Designing a nanobody against a Clostridium carrier protein

The target is a carrier domain-containing protein from an unclassified Clostridium, and the sequence used here may be just one domain of it. The site is a mostly helical surface with adjoining loops, where hydrophobic side chains lie among acidic ones.

Target sequence: MEKDAKGKVMETTQDKVVKMIMEAMDSEISENEIREDTNLFEDLEIDSVTILDIVSRVEEEWEISLTDYPELLDEMETVSTFVAFLEKISGGE

Starting nanobody: EVQLVESGGGVVQPGGSLRLSCAASGSISDMFISAWYRQAPGKQRELVALIANDGSTKSADSVKGRFTISRVNAKDTVYLQMNSLRPEDTALYYCYMKVKEDDPPPRYWGQGTLVTVSS

Modelled complex:
Amino acid sequence: MEKDAKGKVMETTQDKVVKMIMEAMDSEISENEIREDTNLFEDLEIDSVTILDIVSRVEEEWEISLTDYPELLDEMETVSTFVAFLEKISGGE
Amino acid sequence: EVQLVESGGGVVQPGGSLRLSCAASGSISDMFISAWYRQAPGKQRELVALIANDGSTKSADSVKGRFTISRVNAKDTVYLQMNSLRPEDTALYYCYMKVKEDDPPPRYWGQGTLVTVSS
Repeated sequence: MEKDAKGKVMETTQDKVVKMIMEAMDSEISENEIREDTNLFEDLEIDSVTILDIVSRVEEEWEISLTDYPELLDEMETVSTFVAFLEKISGGE
Repeated sequence: EVQLVESGGGVVQPGGSLRLSCAASGSISDMFISAWYRQAPGKQRELVALIANDGSTKSADSVKGRFTISRVNAKDTVYLQMNSLRPEDTALYYCYMKVKEDDPPPRYWGQGTLVTVSS
């Protein structure tokens, strides 16, 4: 659980990504089915339309364009790699 | 085993057009996500465009309005229509496909086709 400089609990990047995956799947899966090693292309029966929906949701939330990053599809392979990627490009701490 | 073969590259003047094709050499049961990448000498590889099974696409900002990725009727063939070409589009263009076969790795790369835009 991460906190800002004032000790306030804030939603982590992983929390946001898991929520967006659940929303793109119409909440047909639960949080405990999505782990940091979950493979977005092979696990959870995520189809390619859902992959693009996840990308669009992340783009709206972070106000970024993910297609500007050539590593996008490599970094989306697992939840942990995708979270690390988003933190890197957003300049997060 | 599936192998991807790109074609359609060549030398063209600025403002010109080219159409790249990417075909699988073997049988693919279901193409999941396809993309075009490019790499110019001395530069990092760039994502150009990607396409999902329903025909939805996303393109890099550098090529929006000029390049269009497409596929034909769920075939194993993906295209990149490149219009208004510029010298900075000069690169080796690579095809990428991620398929749903559970036995091989989930992704395939082509060998590349060279596009040279020169005046």

Every complex here is a computed model, and every outcome is a prediction rather than a measurement. Residues are numbered sequentially along each chain, not by an antibody scheme. Each candidate mutates the nanobody and is compared with the current lead, the best design so far.

The first candidate makes P105→H in CDR3, where the proline has no consistent contact with the target. The mutation is predicted to stabilize the complex greatly, and this becomes the current lead. H105 rests against target E42 and hydrogen bonds to it through both backbone and side chain, which probably gives the loop a new anchor.

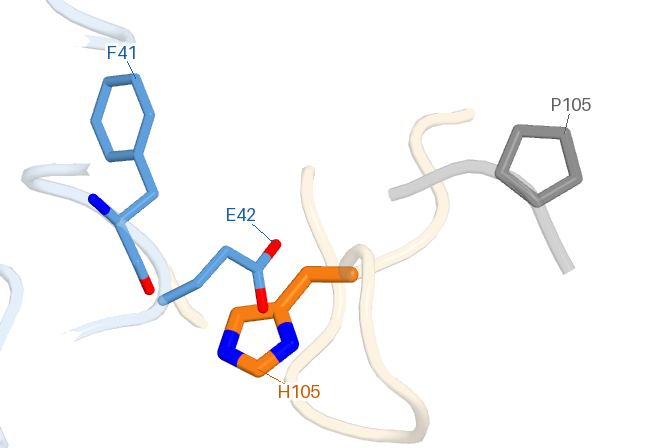
P105→H near target F41 and E42, with the old binder overlaid on the new pose, the old side chain gray, the new one orange and target residues blue. Only one of the repeated predictions is pictured each time, with dashes for its possible hydrogen bonds; the text goes by what most predictions agree on, which may be fewer bonds.

Next is K58→L in CDR2. The lysine lies against target L52 and V55, hydrogen bonds to target S56 and forms a salt bridge with target E59. The candidate ranks lower. Leucine keeps the hydrophobic contacts but loses the polar ones, suggesting that lysine's charged tip matters here.

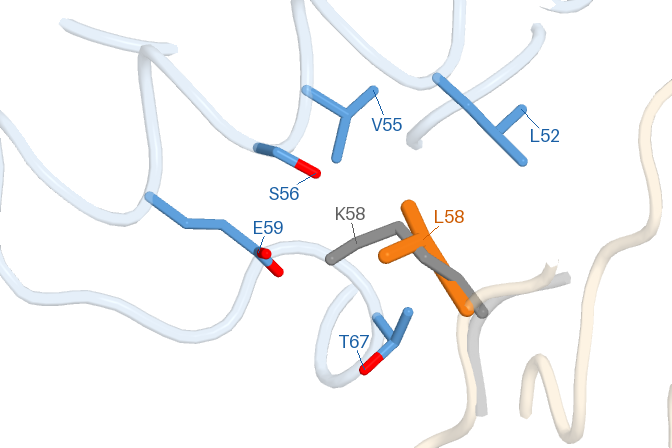
K58→L with target L52, V55, S56 and E59.

T57→S, K100→Q and R107→K come together. In CDR2, T57 grazes target L52; in CDR3, K100 has no lasting contact and R107 forms a salt bridge with target D74. The modelled interaction gets stronger, and all three mutations are carried forward. S57 still grazes L52, while neither Q100 nor K107 engages the target steadily in this model. The contacts do not explain the gain, and no single mutation can be credited.

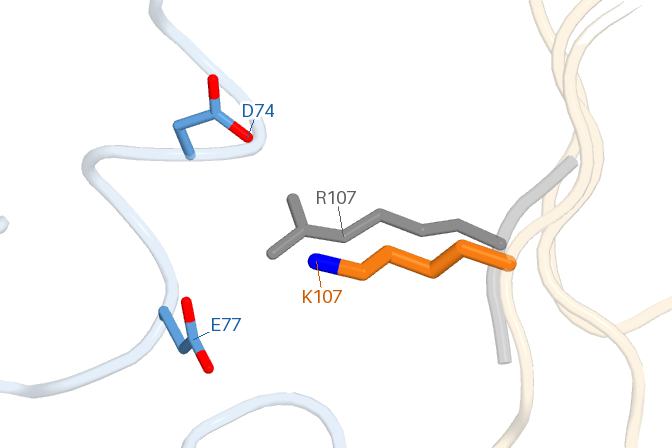
R107→K with target D74 and E77.

F32→P changes a CDR1 residue that sits against target D47, S48 and I51, with a backbone hydrogen bond to S48. It is predicted to destabilize the complex. Proline only brushes S48, and the nanobody's H105 also loses its backbone bond to target E42. The small, rigid ring probably cannot replace phenylalanine's broad surface.

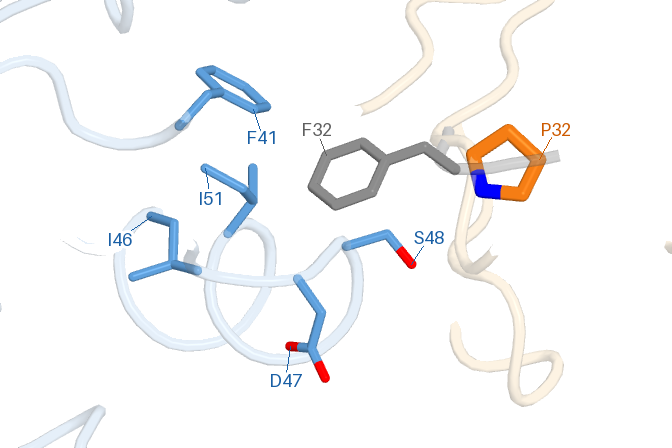
F32→P with target F41, D47, S48 and I51.

Another candidate combines N53→D and S57→D in CDR2 with D103→Y in CDR3. N53 has a backbone hydrogen bond to target S48, S57 skims target L52, and D103 sits near the like-charged target E42. The ranking is about the same, so the current lead stays. D53 keeps the bond, D57 remains peripheral and Y103 leans on E42. Relief of one repulsion might be offset by new negative charge near an acidic target, but the effects cannot be separated.

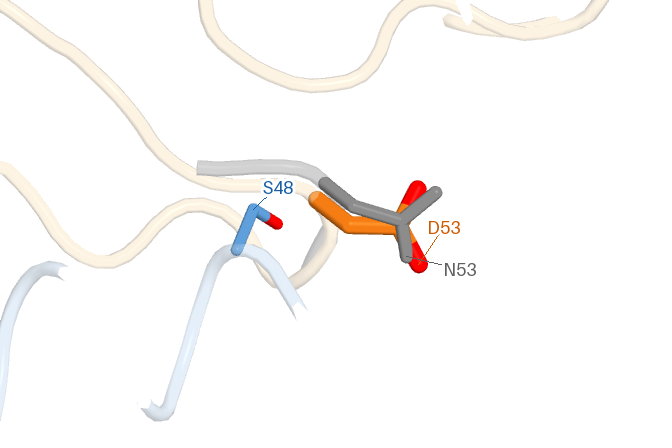
N53→D with target S48.

In CDR3, K98→I replaces a lysine that lies against target F41. This candidate ranks higher and becomes the current lead. Isoleucine touches the same ring, so the likely benefit is a better chemical match, with a nonpolar side chain replacing a charged one beside an aromatic surface.

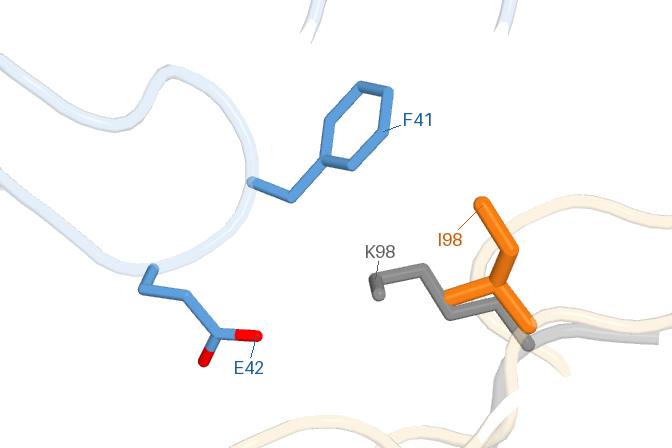
K98→I with target F41 and E42.

N53→W alters an asparagine that, in the current lead, hydrogen bonds to target S48 through both backbone and side chain. The modelled interaction gets much weaker. Tryptophan settles against target D47, the bonds to S48 disappear, and the nanobody's K58 loses contact with target L52. Since the similarly sized aspartate preserves asparagine's backbone bond, bulk is the likely problem.

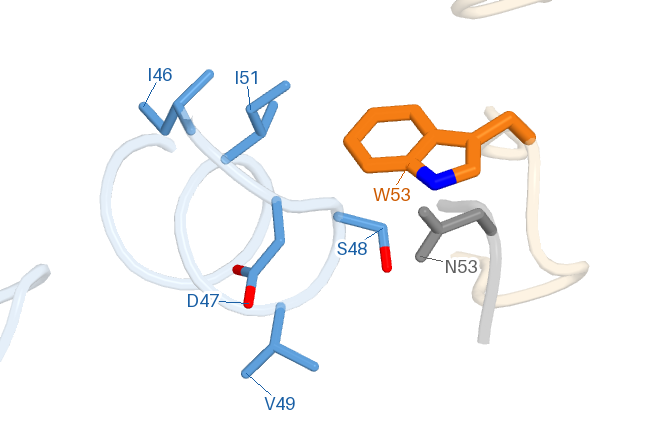
N53→W with target D47, S48 and V49.

D103→T replaces the CDR3 aspartate near target E42. The predicted stability is essentially unchanged, and the mutation is not kept. Threonine removes the like-charge pairing and makes only glancing contact with E42, suggesting that the repulsion costs little.

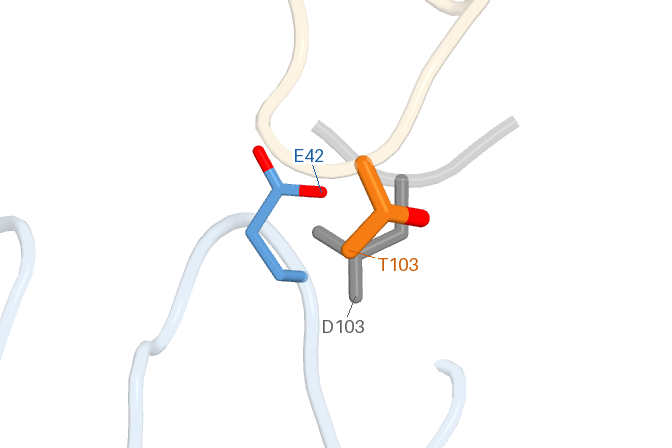
D103→T with target E42.

The nanobody's own S56, in CDR2, lightly touches target V49 and L52. With S56→D, the design ranks lower. Aspartate makes the same faint contacts, so these do not explain the drop, though a charge beside hydrophobic residues on an acidic protein may be unfavorable.

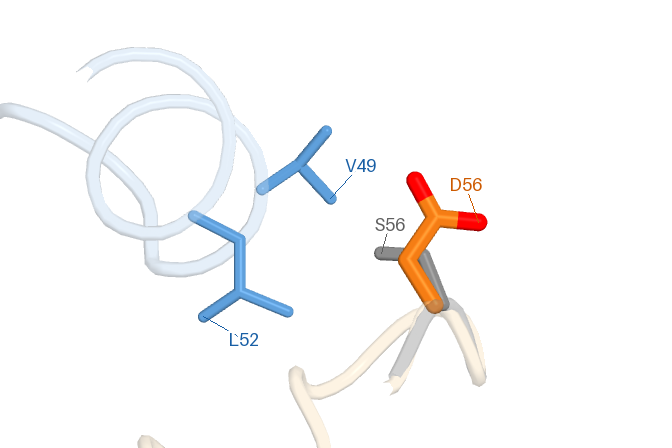
Nanobody S56→D with target V49 and L52.

The next candidate carries S56→F, S59→V and P104→R. All three original residues make only light contact: S56 with target V49 and L52, S59 in CDR2 with target T67, and P104 in CDR3 with target E42. The combination is predicted to destabilize the complex severely. F56 presses on L52, V59 has no regular partner and R104 just reaches E42. The nanobody's A52 and K58 both lose contact with L52, hinting that the new ring crowds them, although any of the three mutations could contribute.

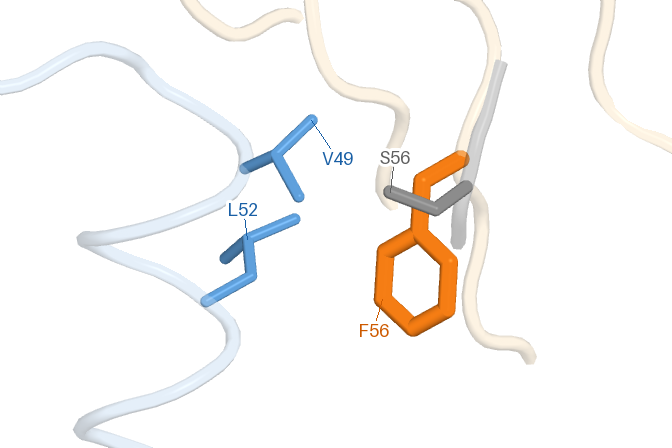
Nanobody S56→F with target V49 and L52.

S59→D changes only the serine that brushes target T67. The modelled interaction holds about steady, and the current lead stands. D59 makes a backbone hydrogen bond to T67, but serine does so too in the starting model, so the bond does not seem to require aspartate.

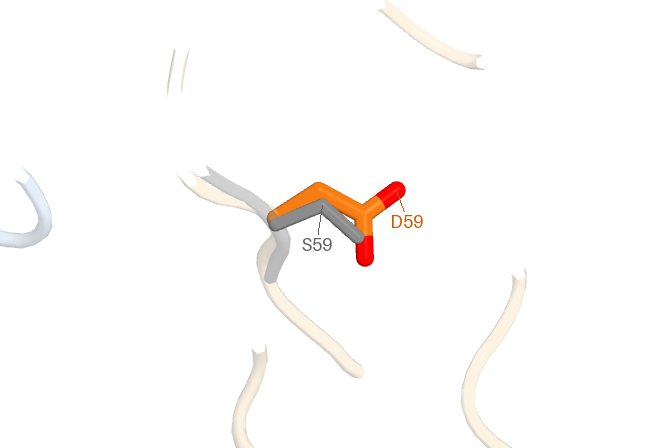
S59→D, with no target residue near enough to be drawn.

S59→V replaces the same serine beside target T67, now without accompanying mutations. The candidate ranks about level with the current lead and is not adopted. Valine also just skims T67. This position appears tolerant, which points to S56→F or P104→R as the likelier cause of the earlier triple's decline.

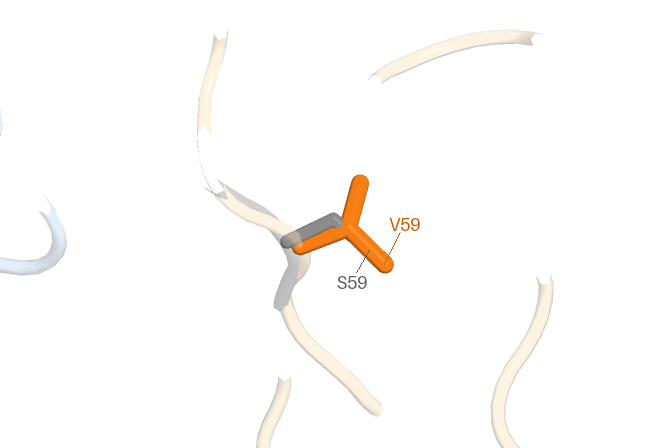
S59→V, with no target residue close enough to show.

S56→Y returns to the nanobody serine at the edge of target V49 and L52. It ranks far lower. Tyrosine lies against L52, while the nanobody's K58 loses its own contact there, just as in the candidate containing F56. An aromatic ring here probably disturbs the fit of its neighbors.

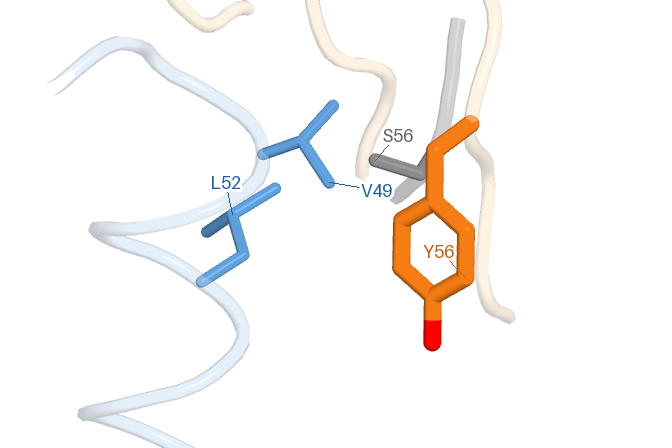
Nanobody S56→Y with target V49 and L52.

In CDR1, I33→W replaces an isoleucine nestled against target S48, I51 and L73. The mutation is predicted to destabilize the complex sharply. The model yields no reliable binding arrangement, so new contacts cannot be assigned. Tryptophan may simply be too large for the space.

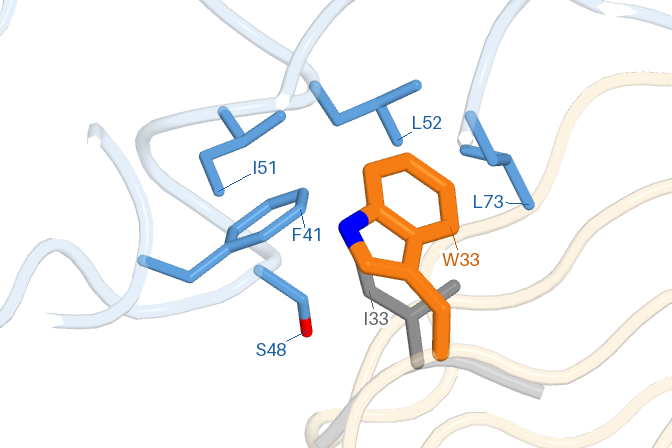
I33→W with target S48, I51 and L73.

I33→L, P104→I and K107→R are tried together. In the current lead, I33 contacts target S48, I51 and L73, P104 grazes target E42, and K107 now forms a salt bridge with target E77. The modelled interaction gets weaker. L33 keeps S48 and L73, but both it and the neighboring F32 lose I51. I104 stays peripheral, while R107 pairs with target D74 and hydrogen bonds to the backbone of L73. Looser packing around I51 is a plausible cause, though this candidate does not isolate it.

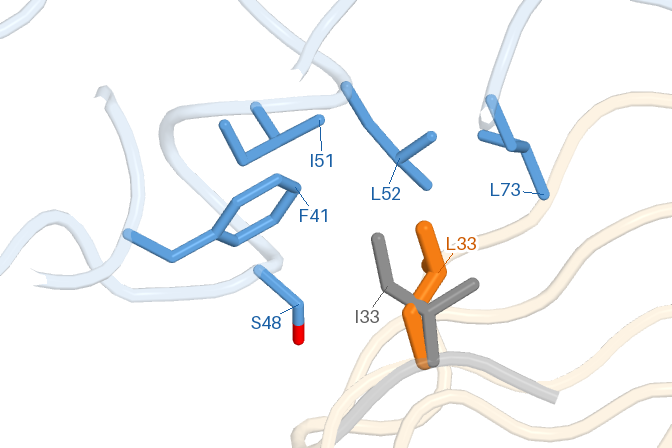
I33→L with target S48, I51 and L73.

Y96→V changes a CDR3 tyrosine that rests on target L73. The design ranks much lower. Valine scarcely reaches L73, and new contacts from nanobody L47 to target L72 and from nanobody K107 to target D74 do not compensate. The position seems to need the reach of the larger side chain.

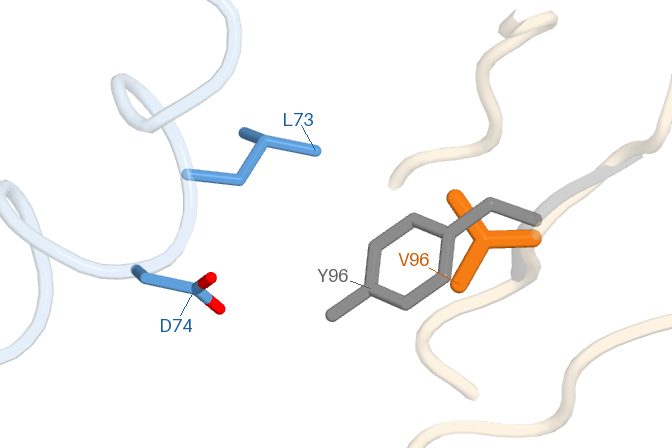
Y96→V with target L73 and D74.

The best design overall is the one that adds K98→I to the earlier P105→H, T57→S, K100→Q and R107→K. It ranks far higher than the starting nanobody, and its interface is predicted with confidence.

Final nanobody: EVQLVESGGGVVQPGGSLRLSCAASGSISDMFISAWYRQAPGKQRELVALIANDGSSKSADSVKGRFTISRVNAKDTVYLQMNSLRPEDTALYYCYMIVQEDDPHPKYWGQGTLVTVSS

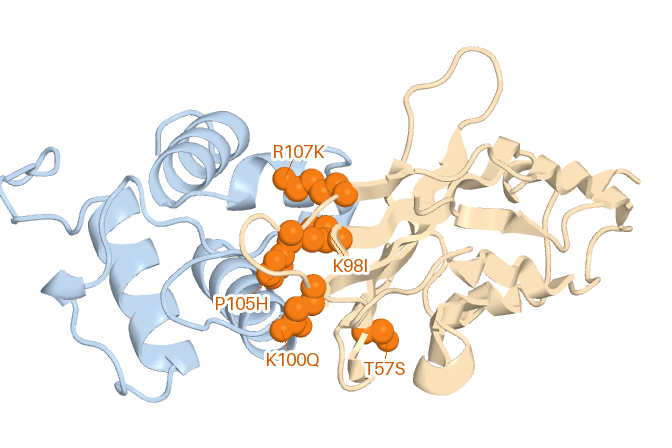
The whole final complex, with the target pale blue, the nanobody pale orange and side chains that differ from the start as orange spheres.

The predictions favor a binder that covers the target's hydrophobic residues with closely fitting side chains. Nanobody F32 and I33 cover target I51, I33 and Y96 meet target L73, and F32 and I98 meet target F41. That suggests aromatic rings at 32 and 96, a medium-sized branched side chain at 33 and a nonpolar one at 98.

Around this patch, the models favor specific polar partners: histidine at 105 for target E42, a compact hydrogen-bonding residue at 53 for target S48, and lysine at 58, whose chain lies along target L52 and V55 while its tip reaches target S56 and E59. Nanobody positions 59 and 103 appear tolerant of the substitutions tried.

The changes to avoid, by these predictions, are bulky rings at 33, 53 or 56, a negative charge at 56, proline at 32, a short side chain at 96 and loss of the charged tip at 58.